# A minibinder on the helical face of a Heimdallarchaeum NOG1 domain protein

The binder covered a helical surface of the NOG1 N-terminal helical domain-containing protein from Heimdallarchaeum, where phenylalanines and a leucine lay among lysines, glutamates and small polar side chains. The binder, a 65-residue minibinder, met this surface with its first two helices. Every structure and binding outcome here came from prediction, and none was measured.

Target sequence: MKNKIRRTDSLAYATGSIIESFQTYFEKWNDTVSKLENLGPIIIEKINETLKEKGSLNKLKNGVSKHLSSLGSLFSILDEIYADGHVLMMEIDGLDFPVKTAQEIIKHNKKEQFKTETIRTVVKNLSKTINFFNENGGDTQLIQSSLSSFNEEFKEYKKITNRTRKLLDKLNNELNENHNKAKKYSDRF

Starting binder: DELEEFIEETIESFKEYVELAKEADEDADLDEIFKRFLRLNKDILFIYFGDDPEKLKKFLKRLRR

Predicted starting complex, target first:
Amino acid sequence: MKNKIRRTDSLAYATGSIIESFQTYFEKWNDTVSKLENLGPIIIEKINETLKEKGSLNKLKNGVSKHLSSLGSLFSILDEIYADGHVLMMEIDGLDFPVKTAQEIIKHNKKEQFKTETIRTVVKNLSKTINFFNENGGDTQLIQSSLSSFNEEFKEYKKITNRTRKLLDKLNNELNENHNKAKKYSDRF
Amino acid sequence: DELEEFIEETIESFKEYVELAKEADEDADLDEIFKRFLRLNKDILFIYFGDDPEKLKKFLKRLRR
Repeated sequence: MKNKIRRTDSLAYATGSIIESFQTYFEKWNDTVSKLENLGPIIIEKINETLKEKGSLNKLKNGVSKHLSSLGSLFSILDEIYADGHVLMMEIDGLDFPVKTAQEIIKHNKKEQFKTETIRTVVKNLSKTINFFNENGGDTQLIQSSLSSFNEEFKEYKKITNRTRKLLDKLNNELNENHNKAKKYSDRF
Repeated sequence: DELEEFIEETIESFKEYVELAKEADEDADLDEIFKRFLRLNKDILFIYFGDDPEKLKKFLKRLRR
């Protein structure tokens, strides 16, 4: 009886501490990724509107430059999130009870991080294409090609982040279930 | 000047791209990674090298180890 209760109390403290860390991670990830997911369509719409209106290339650059800068800031935050997430998921994977979802997240975060670098690349190229035509003029065909690449990669990005969101929600539920079980035993004393 | 900045940035970008691609898939083939990277950059490569295929060839060799 007492050895069971001591083991359960230790598990309650471990999962309680980790749940706070995980909740902070999940909130930070979701806030950052949701902002990225929202900016993609905004950038696409503004470029298409400017091209449809046959607006000046300065109007194109001015219309999207703030949004492109915002993407850059979000990529920097994501670099920190992925590093923190790896450490946290390794800590969760080391818990006394099996939490296979943390290993799935470690692997899936590598795929998301790679797709984020892919998006970072197409954003940089879109910016350079806009600047090239702002300085030189000419046919907008390369801007349209670069925008098409951006749109394709952003669609794939959203598929990957939707999978991550499901995995994070699953881990959240698993951690809370184990914490509630351990807390239930602890509260008896 | 701007070309040299592009070259240095693209080499660094490729190194990061390869590292992350292999972290995502340990069995990733470098030739496939390279082809994907070129596809992602096709428009910007055209801007910087489009009228000089020999210069592009030299850059692509430099981009590969």

At the start, binder helix 1 gathered Y17, L20, A21 and A24 around target F114. Helix 2 ran past target N125 and brought D43, F46 and I47 against target L142. Each mutant was a single edit of the binder, made on the best design so far and compared with it.

## The edge of helix 1 and the C-terminus

E23Y left the design an equally good binder in the prediction. The glutamate on helix 1 had formed a salt bridge with target K110, and the tyrosine leaned against the same lysine. One contact apparently made up for the other, and binder A24 lost touch with target F114 at no evident cost. The edit was not kept.

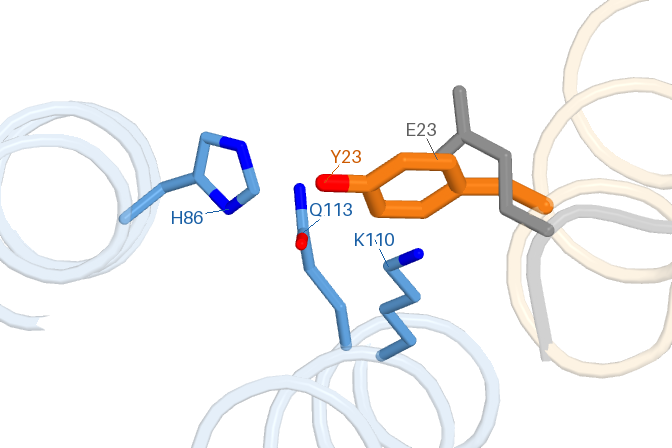
E23Y beside target H86, K110 and Q113, with the old side chain in gray, the new one in orange and target residues in blue. Here and below, any dashes link polar atoms that lie close in one sampled model; the text goes by what most predictions agree on, which may be fewer bonds.

R65Q was predicted to leave binding essentially unchanged. This terminal residue sat in a loop, where neither arginine nor glutamine made a lasting contact with the target. R65 stayed.

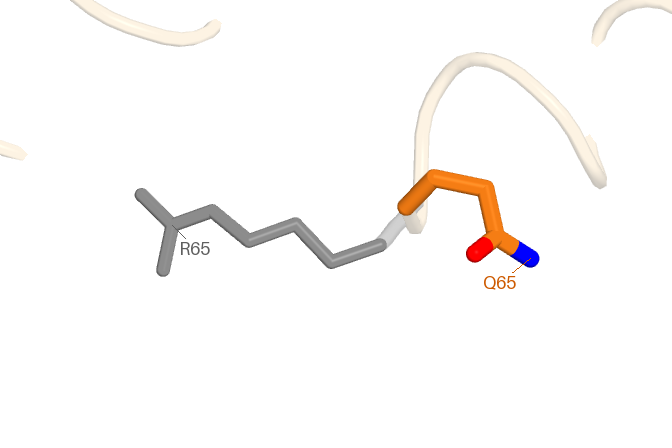
R65Q, with no target residue near enough to be drawn.

The A24E mutant was expected to bind less avidly than the best design so far and was dropped. Alanine had nestled among target K110, K111 and F114, whereas glutamate reached only the lysines and formed no salt bridge with them. I suspect that fit mattered more here than complementary charge.

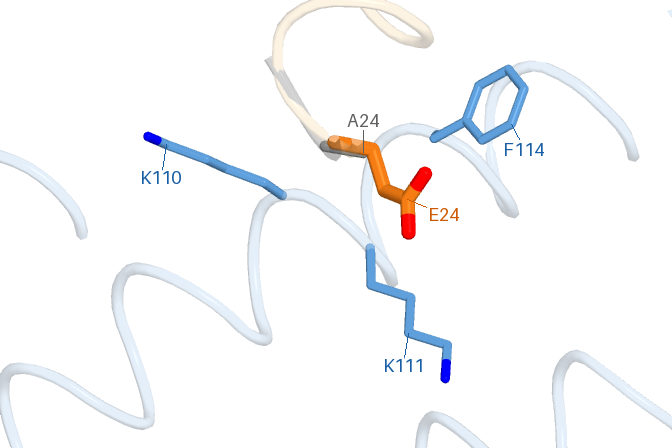
A24E among target K110, K111 and F114.

## Helix 2 along target N125 and L142

With I47L, the binder's modelled engagement was preserved. Isoleucine had touched target T129, F132 and L142; leucine held on to F132 and L142 and traded T129 for F133. This largely hydrophobic patch seemed to accept either shape, and I47 was retained.

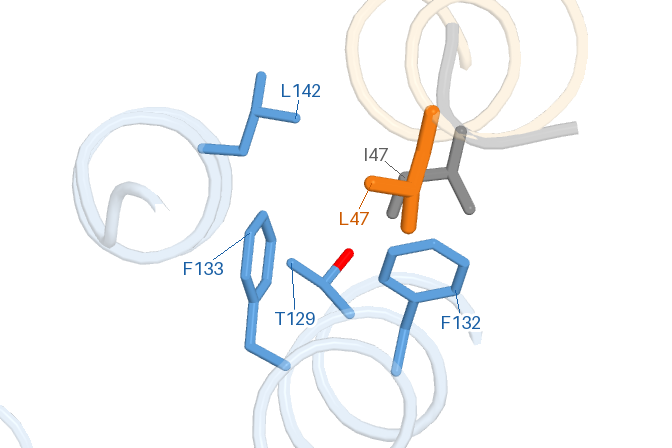
I47L near target T129, F132, F133 and L142.

I44D made the design a far weaker predicted binder and was discarded. Isoleucine had rested against target N125 and K128, but the mutant could not be placed reliably on the target, so there were no new contacts to inspect. One possibility is that shielding a carboxylate from water cost more than the nearby lysine could repay.

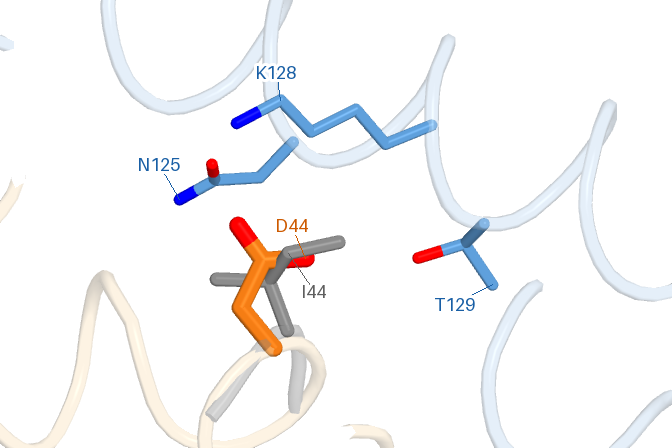
I44D with target N125, K128 and T129.

The prediction for D43S was weaker binding, so D43 stayed. Aspartate had hydrogen-bonded to target S145 and to both the side chain and backbone of S146. Serine kept a bond to S146 and found the backbone of target L142, but let go of S145 and the S146 backbone. A short hydroxyl probably could not replace the carboxylate's network, even with a new salt bridge elsewhere between binder R36 and target E156.

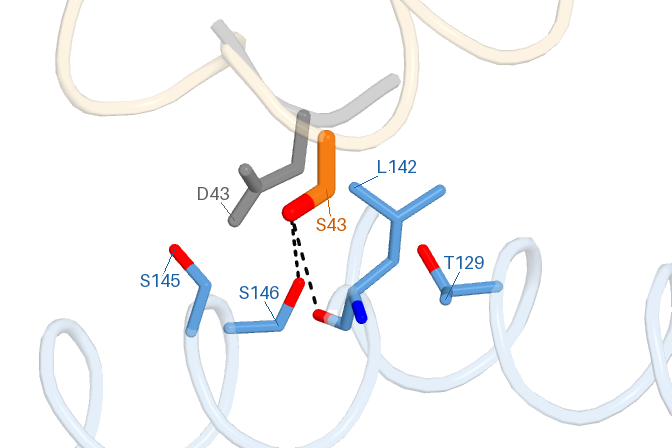
D43S beside target T129, L142, S145 and S146.

## Helix 1 around target F114 and E117

The A24L mutant was predicted to bind far less avidly than the best design so far and was rejected. Like glutamate, leucine touched target K110 and K111 but lost F114. Since a charged and a hydrophobic replacement both fared poorly, size looked like the shared problem.

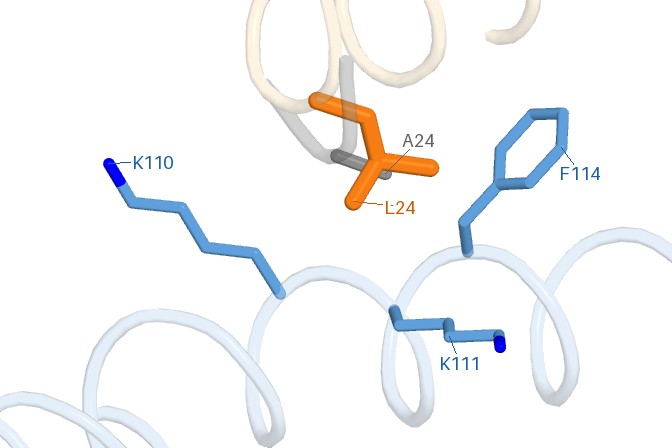
A24L among target K110, K111 and F114.

When the binder took on A21M, its computed engagement was severely impaired. Methionine still touched target F114, as alanine had, but binder A24 lost the ring. That loss had been harmless with E23Y, so I would infer that the long side chain also crowded the helix's approach. A21 was retained.

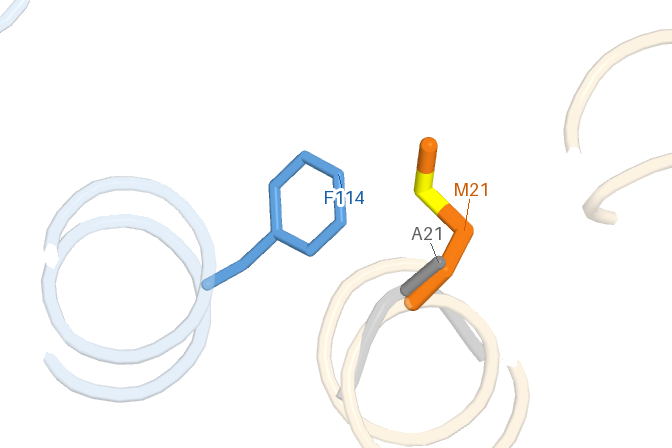
A21M against target F114.

E16R left the design a stronger predicted binder. Glutamate had sat close to the like charge of target E117; arginine lay along E117 and formed salt bridges with it and with target D79. Turning repulsion into attraction probably outweighed the new proximity to target R120. Contacts shifted elsewhere too: binder Y17 gained target T118 and binder L40 gained target T121 and V122, while binder E9 lost its salt bridge to target K128, and binder L40 and N41 lost their hydrogen bonds to target N125. E16R was carried forward.

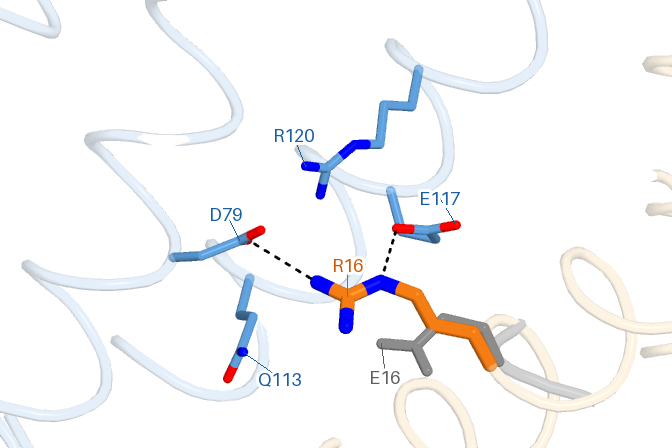
E16R with target D79, Q113, E117 and R120.

E23Y, now made alongside R16, was again predicted to leave binding unchanged. In this background the glutamate only grazed target K110 and Q113, while tyrosine settled against K110. The salt bridge from binder E9 to target K128 returned without a net benefit, and the edit was set aside.

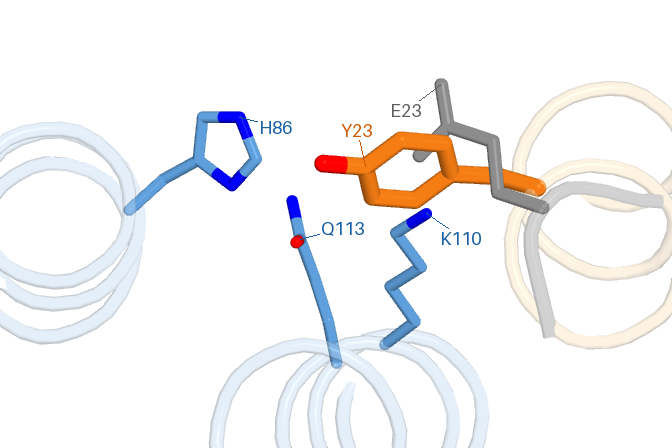
E23Y beside target H86, K110 and Q113.

## The polar middle of the interface

The I44A mutant was expected to bind more avidly than the best design so far. Alanine kept the backbone hydrogen bond to target N125 and the contact with target K128, but no longer pressed against N125. Binder E9 regained its salt bridge to K128 and binder F37 reached target T121, although binder D43 lost a hydrogen bond to target S146 and binder E2 approached the like charge of target E135. A small neutral residue may have let helix 2 seat more comfortably, without the charge that aspartate had brought. I44A joined E16R in the best design so far.

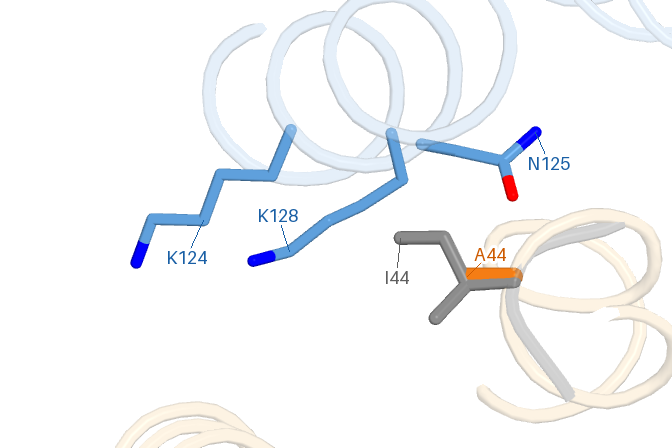
I44A near target K124, N125 and K128.

With K42E on helix 2, predicted engagement was preserved. Lysine had hydrogen-bonded to target S145, whereas glutamate merely brushed S145 and target N125. That bond apparently contributed little. The edit was not adopted.

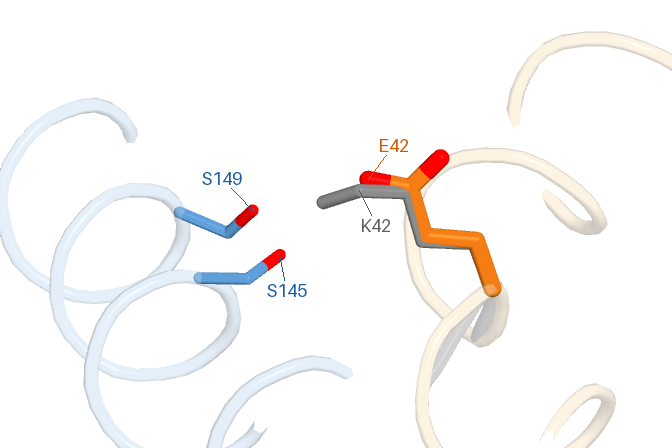
K42E beside target S145 and S149.

S13D, on helix 1, left the design about as good a binder in the model. Serine had made only glancing contact with target E117, T121 and K124, while aspartate formed a salt bridge with K124, as did binder E9. Such pairs often gain little over interactions with water, which may explain the result. S13 stayed.

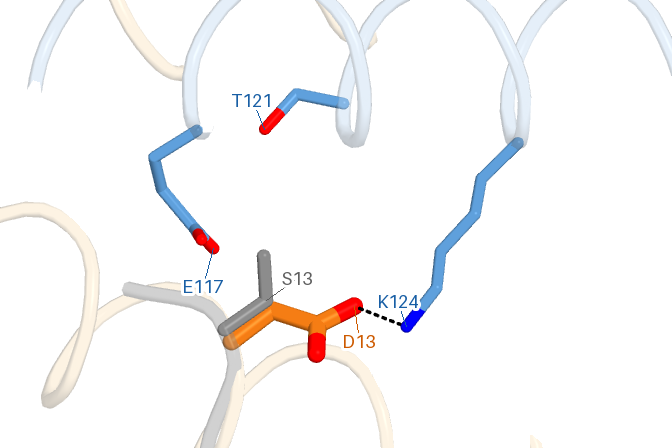
S13D with target E117, T121 and K124.

## The target's F114 ring and neighbouring threonines

A21P was predicted to weaken binding and was dropped. Proline kept alanine's contact with target F114, but binder L20 lost target E117, and binder A24 lost target K111 and F114. Proline cannot donate a helical backbone hydrogen bond, so it plausibly distorted this stretch of helix 1.

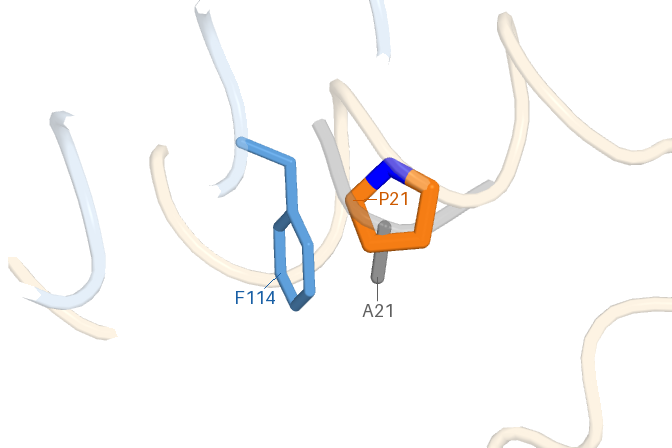
A21P against target F114.

The Y17W mutant was expected to bind about as well as the best design so far. Tryptophan retained tyrosine's contacts with target F114, E117 and T118 and added a hydrogen bond to target T121. Meanwhile binder F37 lost T121, and F114 exchanged binder A24 for I33. The larger ring seemed mostly to redistribute contacts, and Y17 was retained.

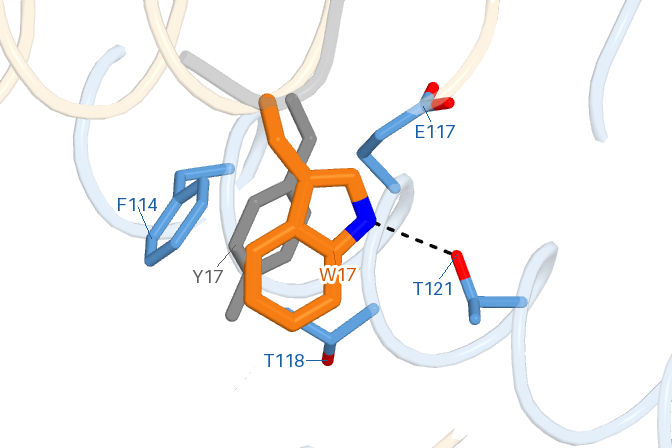
Y17W among target F114, E117, T118 and T121.

## The target's serine pair

When the binder took on D43Y, its predicted engagement was greatly impaired. In this background aspartate had hydrogen-bonded to target N125, S145 and the backbone of S146. Tyrosine lay against target L142, S145 and S146 but made none of those bonds, and binder K42 and A44 lost their respective contacts with target S145 and K128. As with serine, disruption of the polar network was the likely cause, perhaps worsened by bulk. The edit was rejected.

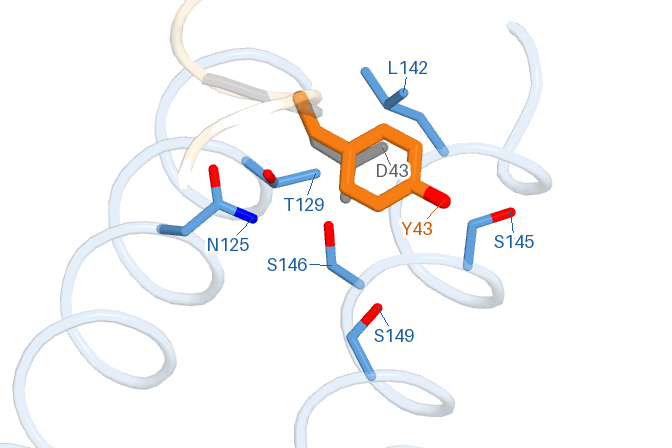
D43Y with target N125, T129, L142, S145, S146 and S149.

## The whole interface

The best design overall carried E16R and I44A, and was predicted to bind far better than the starting design, with a confidently modelled interface.

Final binder: DELEEFIEETIESFKRYVELAKEADEDADLDEIFKRFLRLNKDALFIYFGDDPEKLKKFLKRLRR

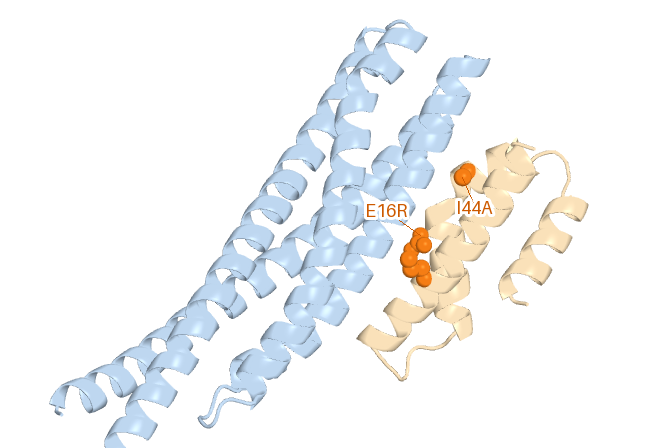
The final complex, with the target in pale blue, the binder in pale orange and the side chains changed by E16R and I44A as orange spheres.

On binder helix 1, the predictions favored a close fit around target F114, with an aromatic residue at 17, L20 alongside, and alanines at 21 and 24. They also favored arginine at 16, opposite target E117. On helix 2 they favored aspartate at 43 to hydrogen-bond with the target's serines, a small neutral residue at 44, and isoleucine or leucine at 47 against target F132 and L142.

Binder positions 13, 23, 42 and 65 tolerated the edits tried but gained nothing from them. The predictions argued against larger side chains at 21 or 24, proline at 21, an acidic residue at 16 or 44, and replacing the carboxylate at 43 with either a small hydroxyl or a bulky ring.